User: How can a nanobody grip a site that mixes charged side chains with small residues offering little to hold? The target is a bacterial ABM domain-containing protein.

Target sequence: MHTVIRHYSGAGASELAGQISAQAEGVEAGIRSVPGVISYALVKTVDGCISITVCEDKVGADQSVKAAAEFVRDKCTAQASPPVVSEGETVIHFIT

Starting nanobody: EVQLVESGGGLVQAGGSLRLSCVASGIIDDDDAVAWYRQPPGNERDWVATIFGDITLYADSVKGRFTVSRDNAKNTLYLQMNSLEPEDTATYYCWDSERRIWGQGTLVTVSS

This is the structural model for those sequences.
């Protein structure tokens, strides 16, 4: 089980977050296309956004990152820095 | 238990067209994202296209040539493949995101 966090911040990130939020169903469609994704959250922050993706393994995580990057490239126009990516082994994951 | 069955594969010459079908044995609604994947011989499965409600997404390699669609009355998803190239040779699978299930696959062979 592997978790990937993508954090958009800095110049242009607030505009990008607005564009992503306005197209949330398109983001959902892209992430749902990835078989290895277990759960997904897209968080609008005060100055950008964060995505949190939990996957079965690193392969699913890498596919989810590619899907997200392609969505931003194809559907967004904001000029923002690439996201800061944090990833690692998922130690605890549950839903109540 | 829902199952997915792909059909419509076959041998076609380069430049030709095929229409693939993915039939579900249960109800697939607009809240379910369904994707087409393909696995070229000796390679990993690659994403091709997705339909989710009214939203369609395509891989760069198939944009403008392939069209995904849905017929909810028939619980059927379609992949229209035009301008086929030898590089499109693969086994094509459908994937249902909500149920996390694959179909059995249908072979497409594109000859030069």
């Amino acid at each position: 089980m592997h978790t990937v966090i993508r954090h958009y911040s800095g110049a242009g990130a607030s505009e990008l977050a607005g564009q992503i939020s306005a197209q949330a169903e398109g983001v959902e469609a892209g992430i749902r296309s990835v078989p290895g994704v277990i759960s997904y959250a897209l968080v609008k922050t005060v100055d950008g956004c964060i995505s949190i993706t939990v996957c079965e393994d690193k392969v699913g995580a890498d596919q989810s990152v590619k899907a997200a990057a392609e969505f931003v490239r194809d559907k967004c126009t904001a000029q923002a820095s690439p996201p800061v990516v944090s990833e690692g082994e998922t130690v605890i994951h549950f839903i109540t | 238990e829902v199952q997915l069955v792909e059909s419509g594969g076959g041998l076609v010459q380069a430049g030709g067209s095929l229409r693939l079908s993915c039939v579900a044995s249960g109800i697939i609604d607009d809240d379910d994202a369904v994707a087409w994947y393909r696995q070229p011989p000796g390679n990993e499965r690659d994403w091709v296209a997705t339909i989710f409600g009214d939203i369609t997404l395509y891989a760069d390699s198939v944009k403008g040539r392939f069209t995904v669609s849905r017929d909810n009355a028939k619980n059927t998803l379609y992949l229209q493949m035009n301008s086929l190239e030898p590089e499109d040779t693969a086994t094509y699978y459908c994937w249902d995101s909500e149920r996390r299930i694959w179909g059995q696959g249908t072979l497409v062979t594109v000859s030069s």

Advisor: It has to cover the exposed surface while giving nearby charges suitable partners. Here, binder CDR2 lies against the target helix carrying Glu25, Glu28, Ala29 and Arg32, while CDR3 and framework aromatics meet the target loop around Pro35. All structures and binding effects here are computed, not measured. Numbering runs sequentially along each chain, without an antibody scheme.

User: With the starting nanobody as incumbent, does L57W+W95I+R100V bind more strongly or more weakly?

Advisor: Far more weakly, by prediction. In the incumbent, Leu57 touches target Ala29, Trp95 covers target Pro35, and Arg100 bonds to the target's loop backbone and Glu56. The candidate has no reliable pose, so blame cannot be assigned.

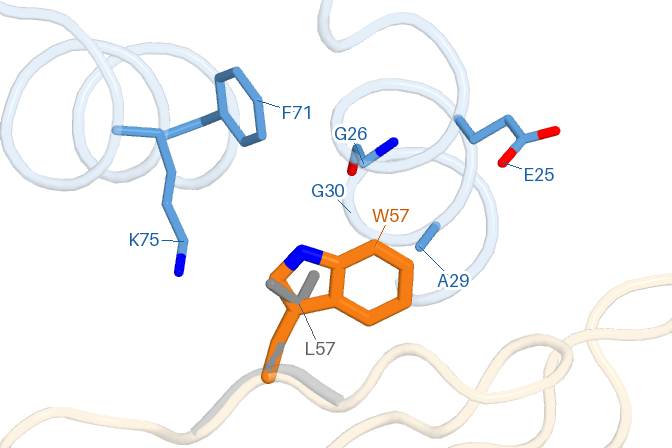
L57W overlaid on the incumbent's pose near target Ala29 and Gly30, with the old side chain gray, the new one orange and target residues blue. Throughout, dashed lines are the polar contacts of just the one model drawn; the text follows the consensus of the predictions, so the two can differ.

User: What happens to binding with F52W?

Advisor: It is predicted to weaken. Tryptophan lies against target Glu28, Ala29 and Arg32 just as phenylalanine does, so the contacts do not explain the loss. The larger ring may fit less comfortably.

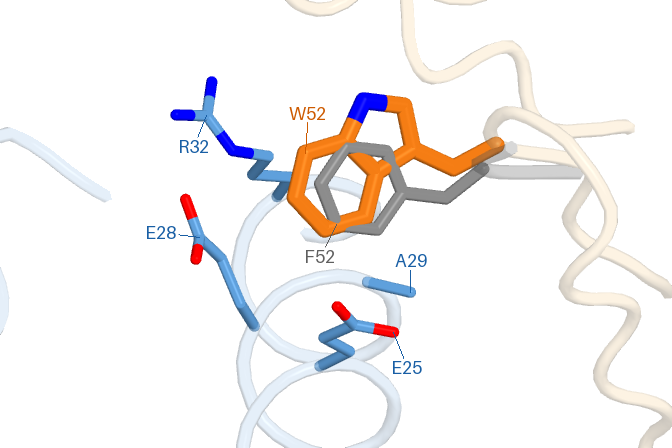
F52W beside target Glu28, Ala29 and Arg32.

User: Characterise the effect of G53K.

Advisor: Favourable: predicted binding improves. Binder Gly53 has no steady contact, whereas lysine forms a salt bridge with target Glu25. Binder Glu98 also pairs with target Arg32. Better charge matching probably explains the gain, and this candidate becomes the incumbent.

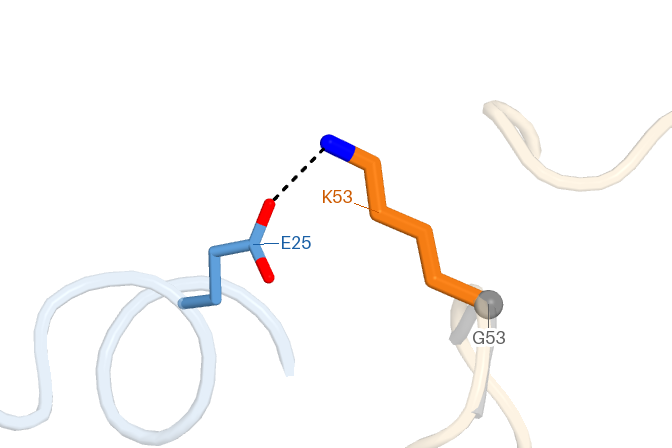
G53K beside target Glu25.

User: Is L57Y beneficial, detrimental or neutral?

Advisor: Detrimental, in the model. Leucine touches only target Ala29. Tyrosine also reaches target Gly26, Gly30, Phe71 and Lys75 and hydrogen-bonds to the Gly26 backbone, but binder Glu98 loses its salt bridge. The ring may shift the fit, and more contact need not mean better binding.

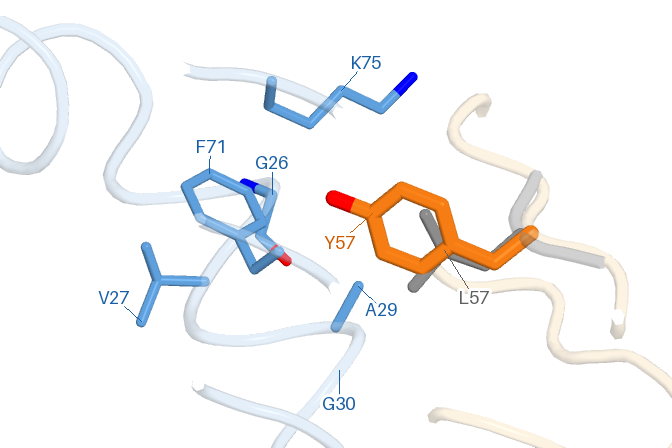
L57Y among target Gly26, Ala29, Gly30, Phe71 and Lys75.

User: How does F52K+W95P+E98D affect the bound state?

Advisor: The modelled complex is greatly destabilised, with no dependable pose. The binder gives up its rings against the target's helix and Pro35, and shortens the acid paired with target Arg32. Any of these could contribute.

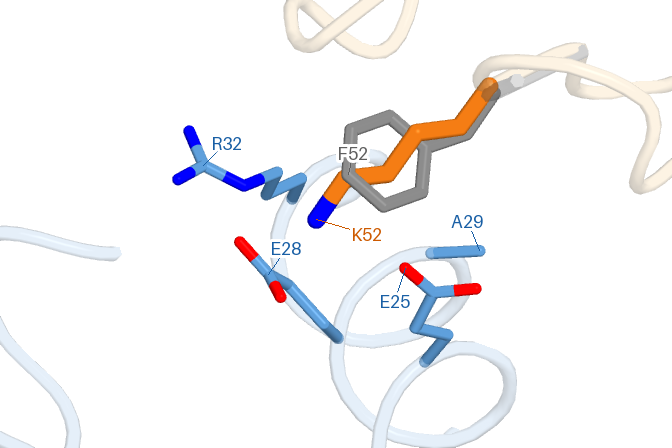
F52K overlaid on the incumbent's pose near target Glu28, Ala29 and Arg32.

User: Stronger or weaker for F52Y+I55T+E98R?

Advisor: Stronger, by prediction. Binder Tyr52 keeps the ring's packing, extends it to target Glu25, and hydrogen-bonds to target Glu28 and Arg32. Binder Thr55 gives up isoleucine's contact with target Gly26 but hydrogen-bonds to Glu25, as does the backbone of binder Asp54. Binder Arg98 has no steady partner, and Lys53 now only rests against Glu25.

The new hydrogen bonds may outweigh the two lost salt bridges, though no mutation is isolated. All three carry forward.

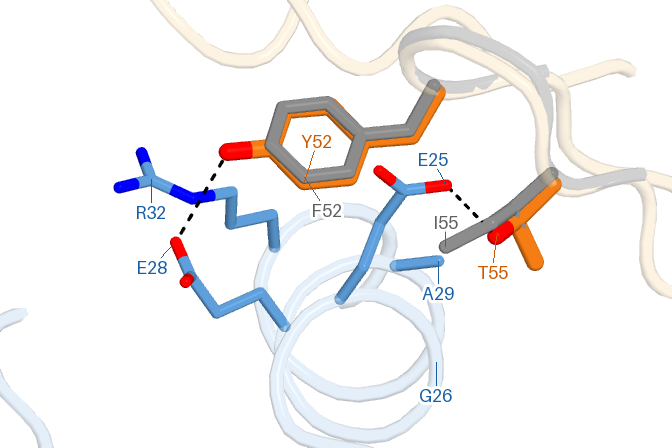
F52Y+I55T against target Glu25, Glu28, Ala29 and Arg32.

User: What happens if we go with A33T+D54Y+R100Y?

Advisor: Predicted binding gets much weaker. Binder Thr33 still touches target Arg32, and Tyr54 keeps the backbone bond to target Glu25. Binder Tyr100 only grazes the loop that arginine bonds to, while Tyr52 and Ser97 lose interactions with target Arg32. The individual costs cannot be separated.

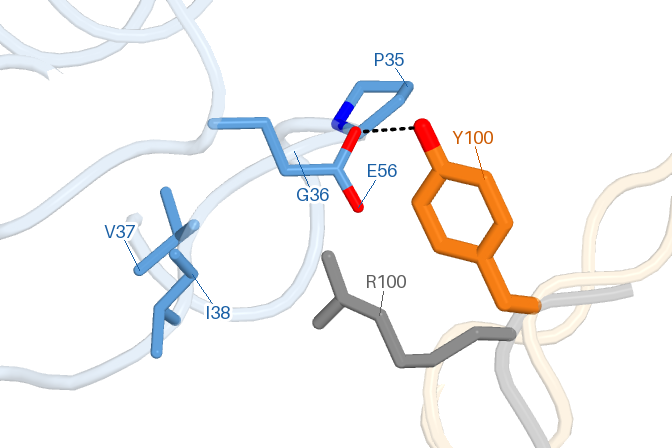
R100Y near target Pro35, Gly36 and Glu56.

User: Characterise A35N+K53N+R100F.

Advisor: Very unfavourable in the prediction, which finds no convincing pose. The mutations remove the binder's positive charges beside target Glu25 and Glu56, and put a larger polar group where binder Ala35 brushes target Ser33. Which matters most is unclear.

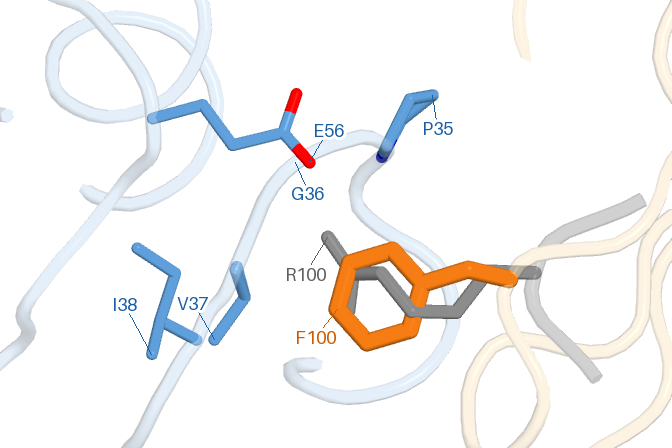
R100F near target Pro35, Val37 and Glu56.

User: Which label suits A33Y+T50F+L57F?

Advisor: Strongly detrimental, as computed. Rings replace binder side chains that meet target Arg32, Ser33 and Ala29 respectively, and the hydroxyl bonding to Ser33 disappears. Crowding is plausible, but there is no trustworthy pose to show it.

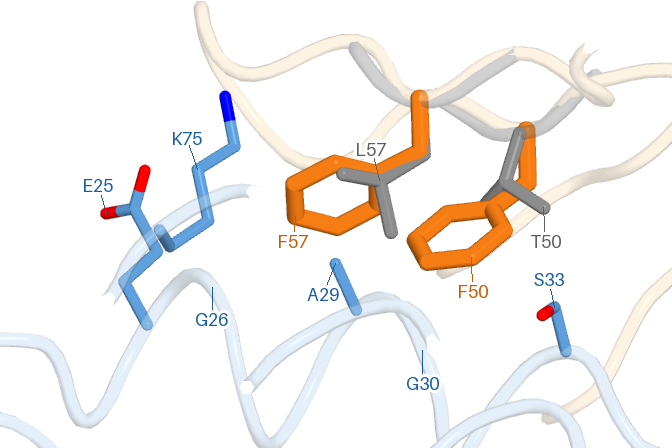
L57F+T50F overlaid on the incumbent's pose near target Ala29, Gly30 and Ser33.

User: What does Y52R do to the bound state?

Advisor: It is predicted to destabilise it greatly. Arginine trades tyrosine's hydrogen bonds for a salt bridge with target Glu28, but brings its charge close to target Arg32. Binder residues 52, 53 and 54 also lose their hold on target Glu25. A neutral ring seems better suited to lying between opposite charges.

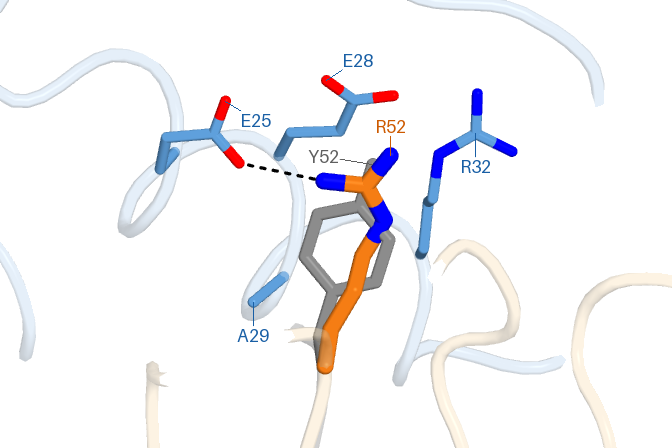
Y52R beside target Glu28, Ala29 and Arg32.

User: Is D29I+D54S+T55V stronger or weaker?

Advisor: Stronger, in the model. Binder Ser54 barely reaches target Glu25, losing aspartate's backbone bond but also its unfavourable nearby charge. Binder Val55 exchanges threonine's hydrogen bonds for nonpolar contact along target Glu25, Gly26 and Ala29. Binder Lys53 regains its salt bridge, although Tyr52 loses its bond to target Arg32. Binder position 29 has no steady contact before or after.

Relieved repulsion may help, but the credit belongs to the set, which becomes the incumbent.

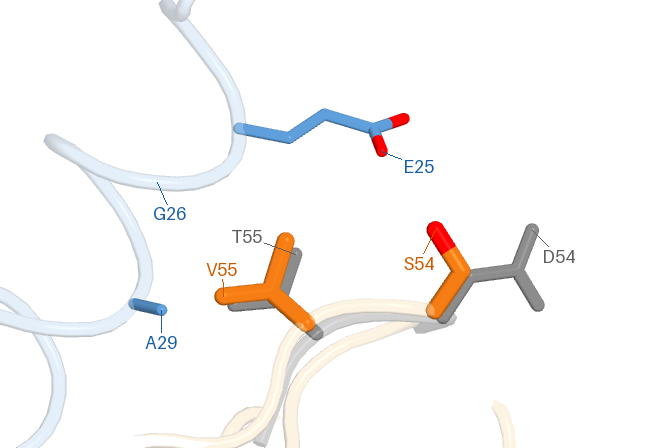
T55V+D54S near target Glu25, Gly26 and Ala29.

User: What happens with Y52R+V55S+L57S?

Advisor: Predicted binding falls sharply, and no pose is reliable. All three original side chains cover target Ala29, so polar replacements probably dismantle that nonpolar patch. Y52R is already costly alone in an earlier incumbent, leaving the serines' share unknown.

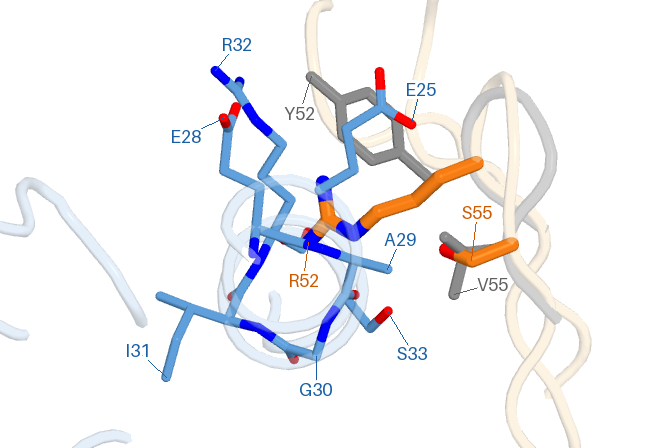
Y52R+V55S overlaid on the incumbent's pose near target Glu25, Glu28, Ala29 and Arg32.

User: Characterise T50S+V55R+S97E.

Advisor: Highly unfavourable, by prediction. The binder loses a methyl beside target Ser33, gains a long charged chain where valine meets the helix, and gains an acid where serine touches target Arg32. The charges look complementary on paper, but no credible pose emerges to explain the result.

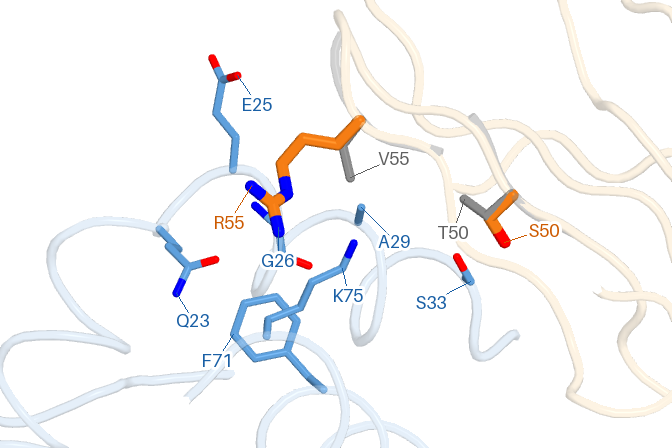
V55R+T50S overlaid on the incumbent's pose near target Glu25, Ala29 and Ser33.

User: Beneficial, detrimental or neutral for Y52W+S54R+V55F?

Advisor: Severely detrimental, as modelled. Binder Arg54 gains a salt bridge with target Glu25, and Phe55 touches the same residues as valine. However, binder Trp52 lacks tyrosine's bond to target Glu28, and both it and Lys53 stop packing against Glu25. Binder Ser97 also leaves target Arg32. The combined bulk may distort the fit.

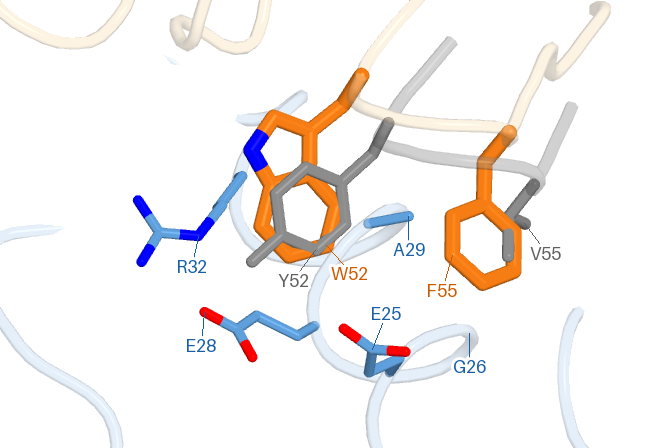
Y52W+V55F against target Glu25, Glu28, Ala29 and Arg32.

User: How does R100S affect the bound state?

Advisor: Its predicted stability is about the same. Serine loses arginine's hydrogen bonds to the backbone of target Pro35 and Val37 and its salt bridge with target Glu56. Smaller contacts shift too, with binder Tyr52 bonding to target Arg32 again. Arginine's exposed interactions may be worth little overall, so its loss alone may not explain the earlier setbacks. The incumbent stays, with Arg100.

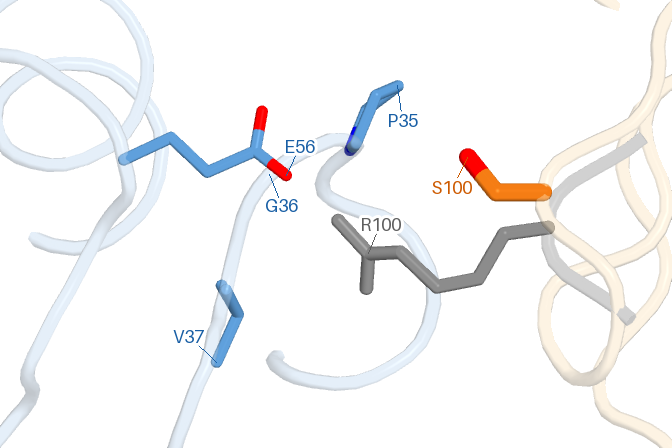
R100S near target Pro35, Val37 and Glu56.

User: Stronger or weaker for L57K?

Advisor: Weaker, by prediction. Lysine keeps leucine's contact with target Ala29 and adds Gly30, while binder Tyr52 gains a bond to target Arg32. Those contacts do not account for the loss. Lysine finds no acidic partner, so partly burying its charge may be costly.

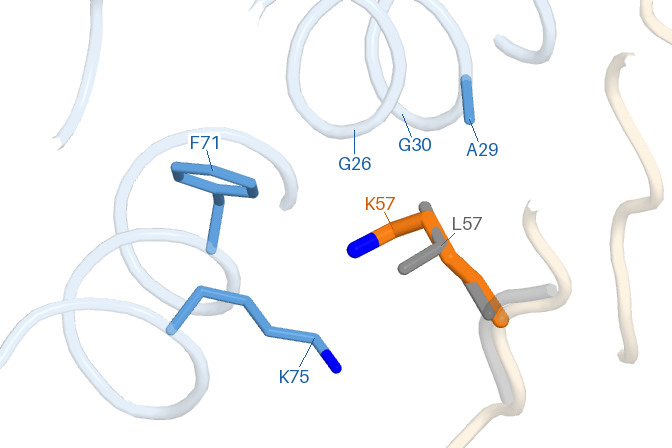
L57K near target Ala29, Gly30 and Lys75.

User: What happens to binding with Y52D?

Advisor: It is expected to weaken greatly. Aspartate forms a salt bridge with target Arg32, but of tyrosine's broad packing only the contact with target Ala29 remains. Binder Lys53 also loses target Glu25. As with arginine here, one ion pair seems a poor exchange for the ring.

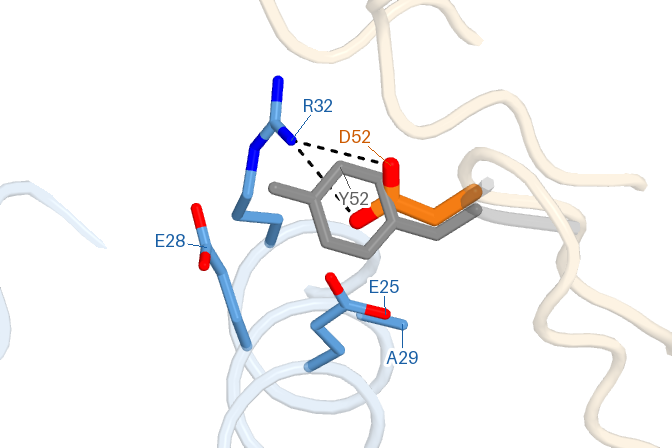
Y52D near target Glu28, Ala29 and Arg32.

User: Characterise Y52N+L57M+R100A.

Advisor: Very unfavourable in the model, with no dependable pose. The binder loses its ring on the helix, its branched side chain at position 57 beside target Ala29, and its bonds to the target loop. Given the single mutations, losing Tyr52 is the likeliest cause, though this candidate cannot establish that.

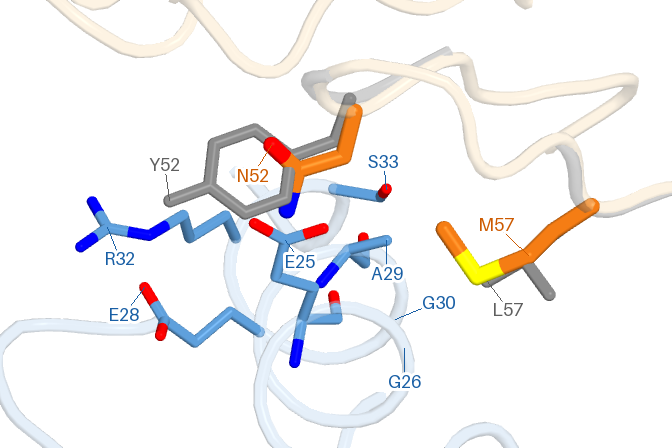
Y52N+L57M overlaid on the incumbent's pose near target Glu28, Ala29 and Arg32.

User: Which design is best overall?

Advisor: The incumbent carrying D29I+F52Y+G53K+D54S+I55V+E98R relative to the start. It is predicted to bind far better, with a confidently modelled interface.

Final sequence: EVQLVESGGGLVQAGGSLRLSCVASGIIIDDDAVAWYRQPPGNERDWVATIYKSVTLYADSVKGRFTVSRDNAKNTLYLQMNSLEPEDTATYYCWDSRRRIWGQGTLVTVSS

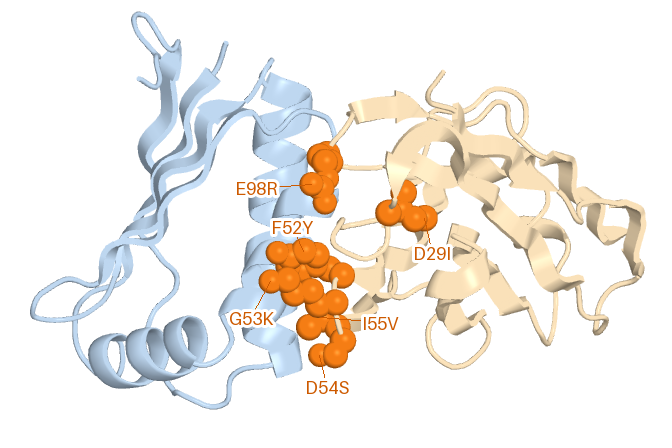
The final complex, with the target pale blue, the binder pale orange and side chains that differ from the start as orange spheres.

User: What does this target want from a binder?

Advisor: The predictions favour a close-fitting CDR2: a single aromatic ring at binder position 52 across target Glu28, Ala29 and Arg32, lysine at 53 beside target Glu25, and leucine at 57 on target Ala29. Tyr52, a small neutral residue at 54 and a compact branched one at 55 all appear in improved designs, though only through combined mutations.

Binder Tyr37, Thr50, Trp95 and Trp102 cover target Ser33 and Pro35, while binder Asp60 and Lys63 pair with target Arg73 and Asp74. None is tested alone. Binder position 100 tolerates serine despite arginine's many bonds.

The predictions disfavour a charge or tryptophan at 52, tyrosine or lysine at 57, and several bulky additions at once. An extra salt bridge does not appear to repay lost packing on the helix.